# Substitutions in a minibinder against a bacterial YCII-related domain-containing protein

A glutamate on one of the target's helices marks this site, making backbone hydrogen bonds with the start of the binder's second helix. The target is a bacterial YCII-related domain-containing protein, and the binder has 87 residues. All structures and outcomes here are computed predictions, untested by experiment.

Target sequence: MLHLLSLHYTGSEEAAEPFVEDHVSYLDRHHRDGTFLVSGQTTPTSIGGAIVAHGVDRATIEQITAQDPFVANGVATYSVTTIIPGRVHPDLAGLLNPAG

Starting binder: GRKRRIESPRARELGRELAELVAQLERRIPQFSRAFRRMKRTLLSPYFTYEEAERTEATYYFFQGQATPEELERARRAFRELKRLLA

Modelled complex:
């Protein structure tokens, strides 16, 4: 399963500033454990961010998003889209589609 | 770990180079200026630790979309060397 996580600020991005370091530590932890493959700020940055996650089920990724310091402090929310990868670039095939 | 004075002139030079790279991000997205000022204070301190360098590096990469490819390459090289000297 691959999860597309869209993070949206509930207010201004300035309101999220006090929690940025905690949010970065949260991202780093999940990049290190292999759950988060990609994370980035939107363009423009005022909208929020996005994460590509894998290796866990839908219930688990929802628990993980709830633990984000931005969510815990009410400055952002997630929308989650879960897919079963169909076609995958060859350079990512072993990572995203271990059965194929 | 306990804070110790950084004696390496090279580590102090790398801290200054990285603070300049952080300043470039700050100019582009001043809405996060508190975070960038805190990063610069750490990098310019004679007492920052390996763990503080790692946290600063992670925060820099959180904002890497605001860096040019050249700035990002310089930051990657400088953080790698700085962390080696602080290890």
């Amino acid at each position: 399963m691959l999860h597309l996580l869209s993070l949206h600020y509930t207010g201004s991005e300035e309101a999220a500033e006090p929690f940025v370091e905690d949010h970065v530590s949260y991202l780093d932890r999940h990049h290190r454990d292999g759950t988060f493959l990609v994370s980035g700020q939107t363009t423009p940055t005022s909208i929020g961010g996005a994460i590509v996650a894998h290796g866990v089920d839908r219930a688990t990724i929802e628990q993980i998003t709830a633990q984000d310091p931005f969510v815990a402090n009410g400055v952002a929310t997630y929308s989650v889209t879960t897919i079963i990868p169909g076609r995958v670039h060859p350079d990512l095939a072993g990572l995203l589609n271990p059965a194929g | 770990g306990r804070k110790r004075r950084i004696e390496s002139p090279r580590a102090r030079e790398l801290g200054r180079e990285l603070a300049e790279l952080v300043a470039q991000l700050e100019r582009r997205i001043p809405q996060f200026s508190r975070a960038f000022r805190r990063m610069k204070r750490t990098l310019l301190s004679p007492y920052f630790t390996y763990e503080e360098a790692e946290r600063t590096e992670a925060t820099y990469y959180f904002f890497q979309g605001q860096a040019t490819p050249e700035e990002l390459e310089r930051a990657r090289r400088a953080f790698r060397e700085l962390k080696r000297l602080l290890a």

That glutamate is Glu17. Nearby, the target presents nonpolar Val20, Val24 and Leu27 among acidic residues such as Glu13, Glu21 and Asp28. Each trial alters the binder and compares it with the reference, the best design so far, which is initially the starting binder.

## Trial 1: Arg38 to His

Q: Arg38, in binder helix 2, forms a salt bridge with target Glu21. Would a His variant be predicted to bind less well than the reference?

A: No, about as well, so the reference stays. His38 hydrogen-bonds to Glu21 and rests against it, which may make up for the salt bridge.

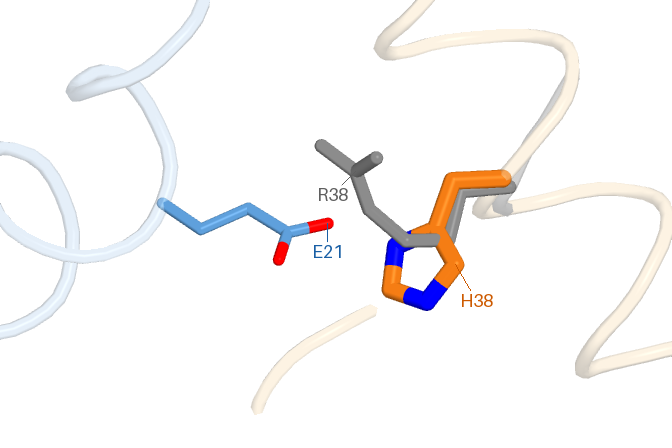
Arg38 to His beside target Glu21, with the old side chain gray, the new one orange and target residues blue. Only one of the repeated predictions is pictured each time, with dashes for its possible hydrogen bonds; only those that persist from model to model count as bonds in the text.

## Trial 2: Thr59 to Trp

Q: Thr59, in binder helix 3, only grazes target Glu21 and Val24. Quick check on Trp here: predicted gain, loss or wash?

A: Loss. The variant has no reliable modelled placement on the target. A bulky indole probably needs more room than this position offers.

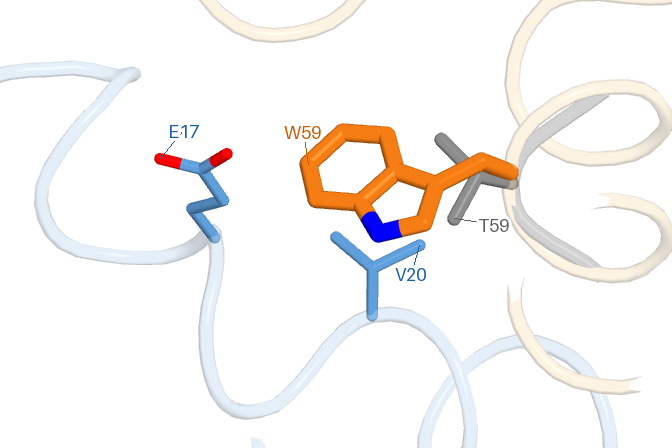
Thr59 to Trp near target Glu17 and Val20, with the old binder laid onto the new pose.

## Trial 3: Phe62 to Leu

Q: Phe62, in binder helix 3, lies against target Val20, His23, Val24, Leu27 and Gln41. Is Leu predicted to strengthen or weaken binding?

A: Predicted to weaken it, and the bound arrangement becomes uncertain. Leucine is also hydrophobic, but may cover this patch less fully than an aromatic ring.

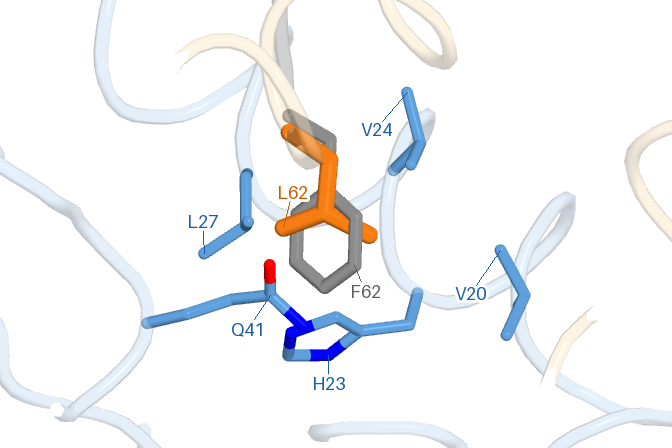
Phe62 to Leu among target Val20, His23, Val24, Leu27 and Gln41.

## Trial 4: Phe62 to Tyr and Phe63 to Tyr

Q: Binder Phe62 covers that same patch, while neighbouring Phe63 touches target Val20 and Gln41. True or false: changing both to Tyr would favor predicted binding.

A: False; it is predicted to disfavor binding, and no dependable pose emerges. Burying a hydroxyl without a partner can be costly, but this trial cannot assign the loss to either substitution.

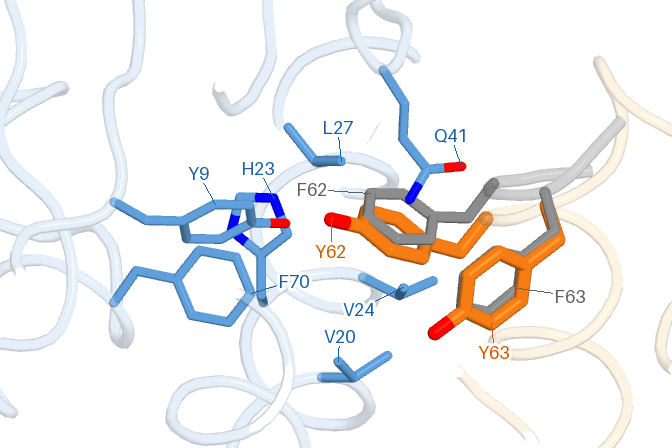
Phe62 to Tyr and Phe63 to Tyr, with target residues including Tyr9, Val20, His23 and Gln41.

## Trial 5: Ala58 to Gly

Q: Ala58, in binder helix 3, brushes target Val24. Might the Gly variant be expected to bind more poorly?

A: No; predicted binding is similar, and Ala stays. Gly58 skims target Val24 and Asp28, while binder Gln31 loses its hydrogen bond to target Thr45. The alanine methyl seems to contribute little.

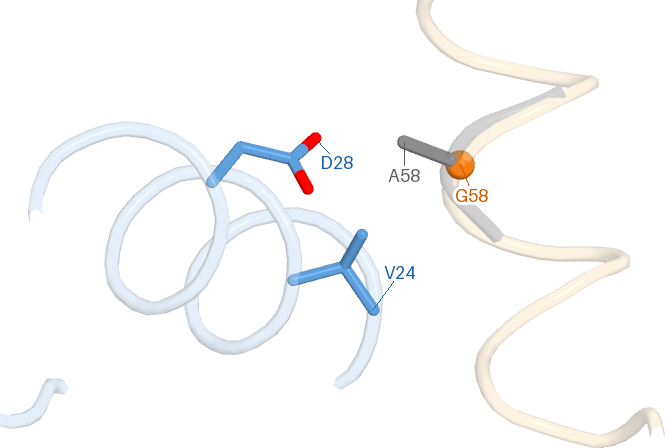
Ala58 to Gly beside target Val24 and Asp28.

## Trial 6: Phe32 to Ile

Q: Phe32, in a binder loop, nestles against target Glu13, Glu17 and Val20. Would an Ile variant be predicted to bind less well?

A: Yes, less well, with no trustworthy placement. The shorter, branched side chain probably cannot replace the ring's broad face.

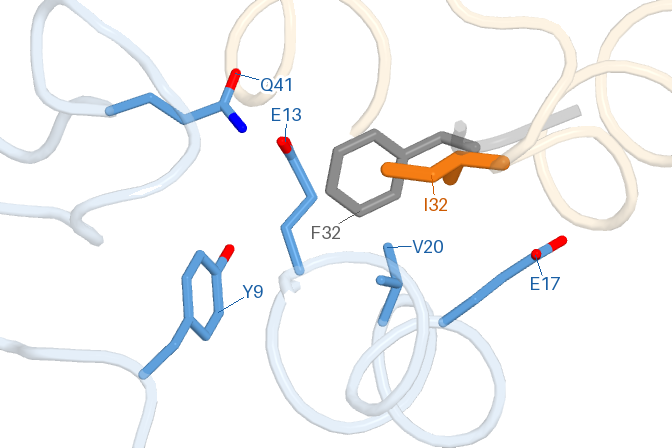
Phe32 to Ile, with target residues including Glu13, Glu17 and Val20.

## Trial 7: Ala35 to Tyr

Q: Ala35, in binder helix 2, makes a backbone hydrogen bond to target Glu17. Is Tyr here a predicted gain, loss or wash?

A: Loss. The complex is too uncertain to read new contacts from, though a long, rigid ring may crowd the target helix.

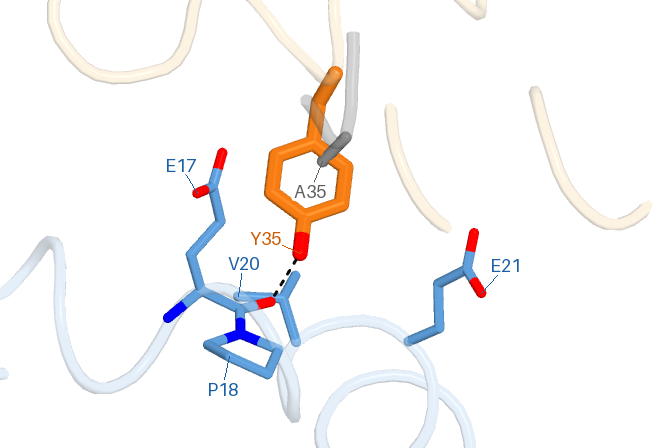
Ala35 to Tyr near target Glu17, Pro18, Val20 and Glu21.

## Trial 8: Ser33 to Asn

Q: Ser33 begins binder helix 2 and also has a backbone hydrogen bond to target Glu17. Is Asn predicted to strengthen or weaken binding?

A: Neither; predicted binding stays about the same, and Ser remains. Asn33 loses that bond and hardly meets Glu17. The contacts do not explain why this is tolerated.

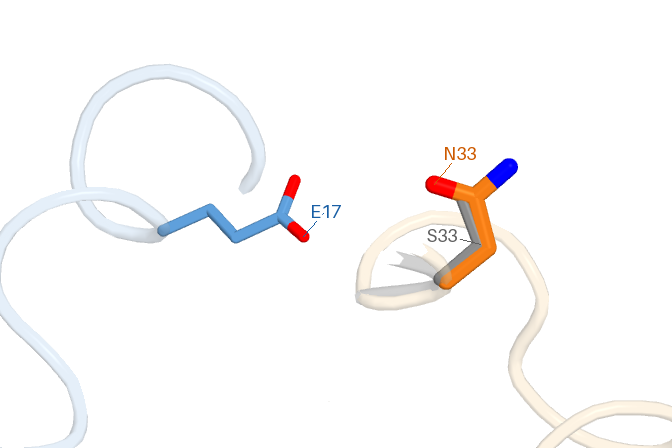
Ser33 to Asn beside target Glu17.

## Trial 9: Arg38 to Lys

Q: Binder Arg38 pairs its charge with target Glu21. True or false: Lys would favor predicted binding.

A: False; modelled binding is essentially unaffected, so the reference stands. Lys38 keeps the salt bridge and leans on Glu21, suggesting that either positive side chain fits.

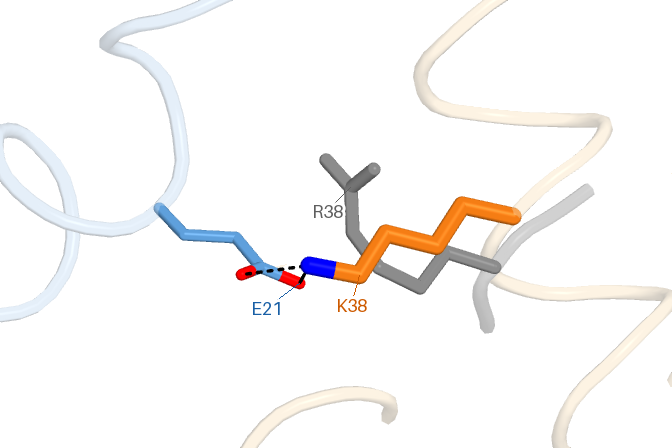
Arg38 to Lys beside target Glu21.

## Trial 10: Thr59 to Tyr

Q: Binder Thr59 has only glancing contact with target Glu21 and Val24. Might the Tyr variant be expected to bind more poorly?

A: Yes, poorer binding is expected, and the pose is unresolved. Together with Trp, this suggests that large aromatics fit badly here.

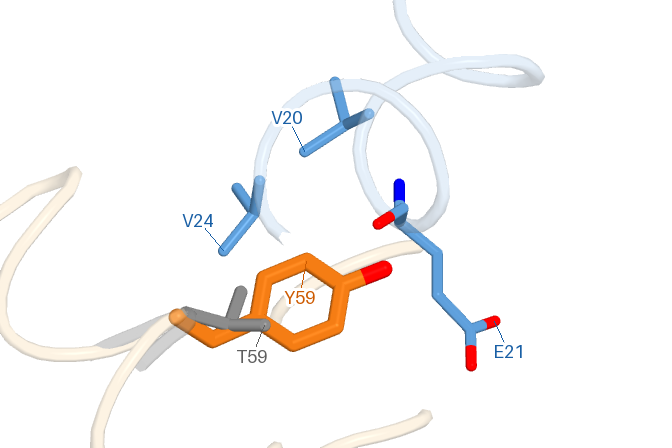
Thr59 to Tyr near target Val20, Glu21 and Val24.

## Trial 11: Arg34 to Tyr and Thr59 to Pro

Q: Arg34, in binder helix 2, rests on target Glu17 and makes a backbone hydrogen bond to it; binder Thr59 grazes target Glu21 and Val24. Would Tyr34 with Pro59 be predicted to bind less well?

A: Yes, less well, without a reliable pose. Proline may disrupt helix 3, but the effects of the substitutions cannot be separated. The starting binder is still the reference.

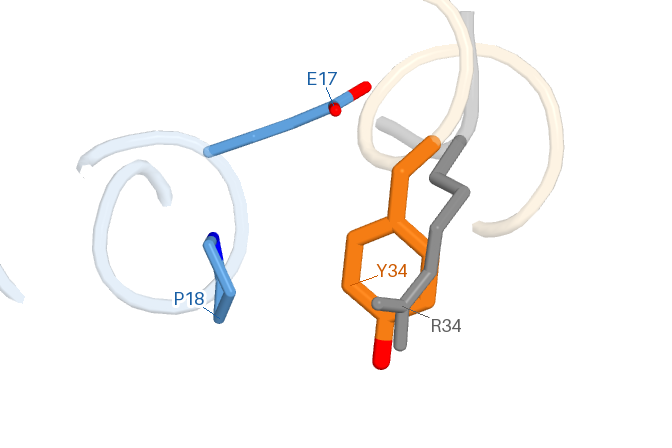
Arg34 to Tyr near target Glu17 and Pro18.

## Trial 12: Ala58 to Ser

Q: Binder Ala58 just reaches target Val24. Quick check on Ser: predicted gain, loss or wash?

A: Gain, and this becomes the reference. Ser58 hydrogen-bonds to target Asp28, probably helping because a small hydroxyl can reach the carboxylate without crowding. Elsewhere, binder Ile29 now touches target Thr45, while binder Gln31 loses its hydrogen bond to that residue.

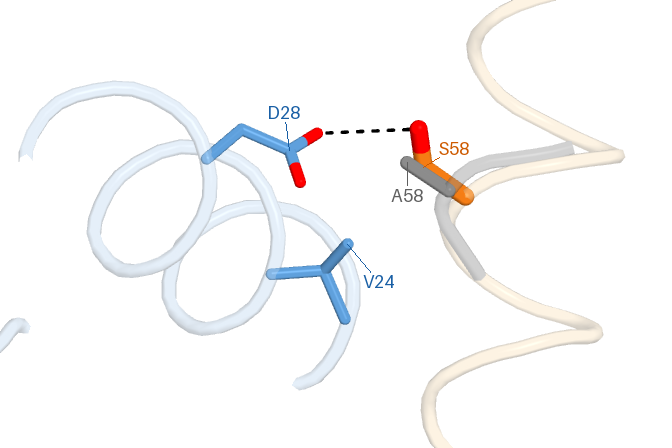
Ala58 to Ser beside target Val24 and Asp28.

## Trial 13: Ala35 to Leu

Q: In this reference, binder Ala35 sits against target Glu17 and keeps its backbone hydrogen bond. Is Leu predicted to strengthen or weaken binding?

A: Predicted to strengthen it, so Leu35 joins Ser58 in the reference. It retains those contacts and extends to target Val20 and Glu21. Leucine plausibly fills space that alanine leaves empty and tyrosine overfills. The gain comes despite lost packing of binder Ile29 on target Thr45 and binder Arg34 on Glu17.

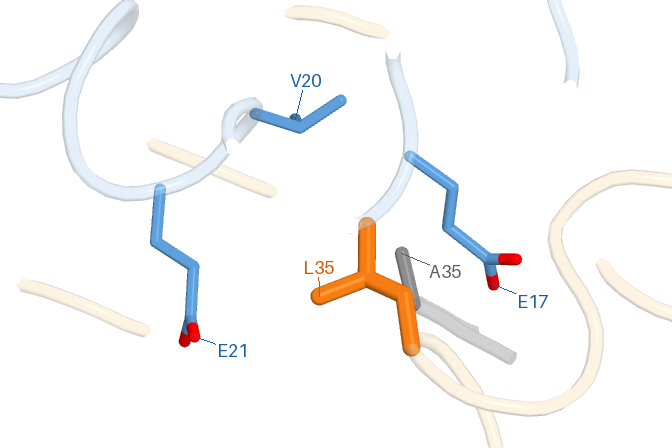
Ala35 to Leu among target Glu17, Val20 and Glu21.

## Trial 14: Phe62 to Tyr

Q: Binder Phe62 still covers target Val20, His23, Val24, Leu27 and Gln41. True or false: Tyr here would favor predicted binding.

A: True, and Tyr62 is carried forward. It preserves the ring's contacts and adds a backbone hydrogen bond with Gln41, the likely benefit. This casts suspicion on Tyr63 in trial 4, although the reference has changed since then.

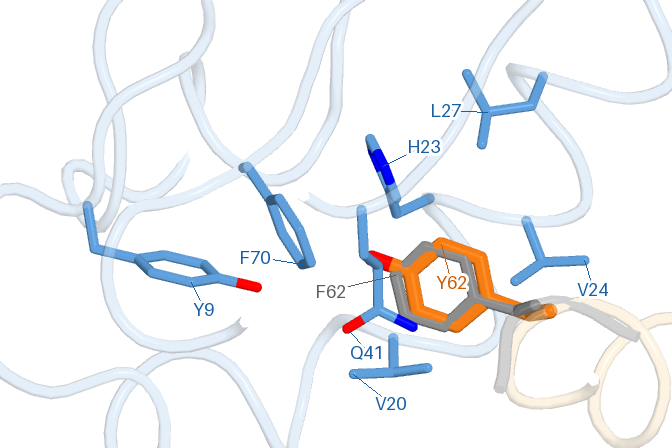
Phe62 to Tyr, with target residues including Val20, His23, Val24, Leu27 and Gln41.

## Trial 15: Ile29 to Met and Arg38 to Lys

Q: Binder loop residue Ile29 now lacks a consistent target contact, and binder Arg38 bridges to target Glu21. Might Met29 with Lys38 be expected to bind more poorly?

A: No; it is predicted to bind better, and both enter the reference. Met29 meets target Thr45, Lys38 lies along Glu21 and keeps the salt bridge, and binder Arg55 gains its own bridge to Glu21. Lys38 alone made little difference in trial 9, hinting at a role for flexible methionine, but Met29 is not tested alone.

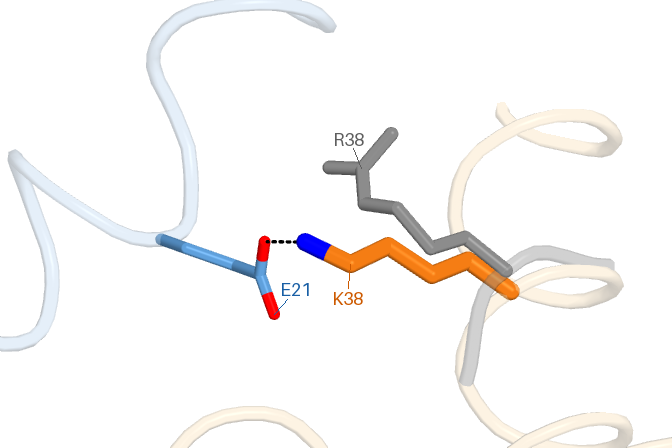
Arg38 to Lys beside target Glu21.

## Trial 16: Gln31 to Met

Q: Gln31, in the binder loop, hydrogen-bonds to target Glu13 and lies against Glu13 and Glu14. Would a Met variant be predicted to bind less well?

A: No, about as well, and Gln stays. Met31 touches only Glu14, and binder Arg55 loses its salt bridge to target Glu21. These polar contacts appear to add little, perhaps because water competes for them.

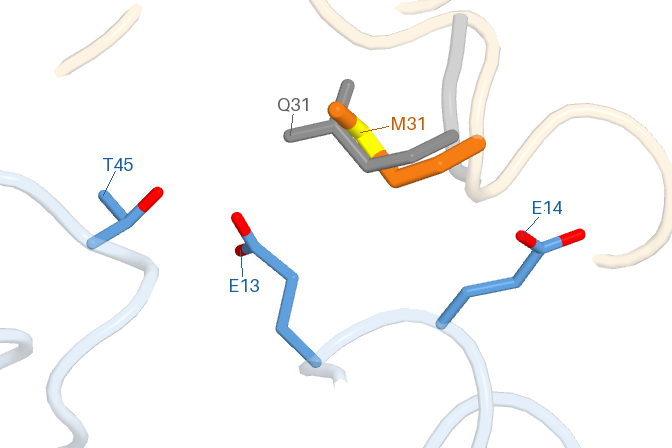
Gln31 to Met near target Glu13, Glu14 and Thr45.

## Trial 17: Lys38 to Ala

Q: Binder Lys38 rests on target Glu21 and forms a salt bridge with it. Is Ala a predicted gain, loss or wash?

A: Wash, so Lys stays. Ala38 makes no lasting target contact. With Arg, His, Lys and Ala all tolerated, this salt bridge seems dispensable.

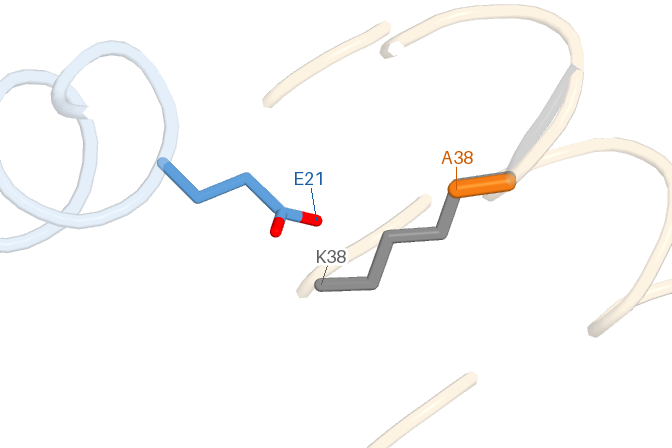
Lys38 to Ala beside target Glu21.

## What this target wants from a binder

The best design is the reference from trial 15, predicted to bind far better than the start. It carries Ile29 to Met, Ala35 to Leu, Arg38 to Lys, Ala58 to Ser and Phe62 to Tyr.

Final binder: GRKRRIESPRARELGRELAELVAQLERRMPQFSRLFRKMKRTLLSPYFTYEEAERTESTYYYFQGQATPEELERARRAFRELKRLLA

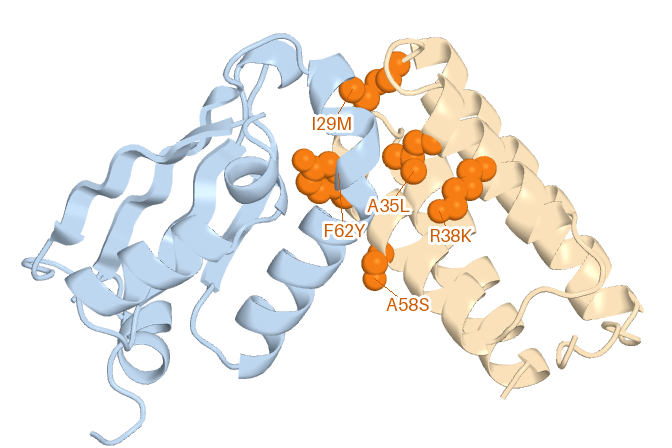
The whole final complex, with the target pale blue, the binder pale orange and side chains that differ from the start as orange spheres.

The predictions favor an aromatic ring at binder position 62 over the target's nonpolar patch, preferably Tyr with its hydrogen bond to Gln41. They also favor Phe32 against target Glu13 and Glu17, a medium-sized aliphatic Leu35 against Glu17, Val20 and Glu21, and a small hydrogen-bond donor, Ser58, facing Asp28. Binder Met29 is favored in combination with Lys38, and keeping Phe63 against target Val20 looks prudent, though that evidence is indirect.

Binder positions 31, 33 and 38 tolerate the substitutions tried, even when a polar contact disappears. The predictions disfavor large aromatics at 59, Tyr at 35, and trading the rings at 32 and 62 for smaller branched side chains. On this acidic site, they reward close fit and well-placed hydrogen bonds more clearly than a positive charge facing Glu21.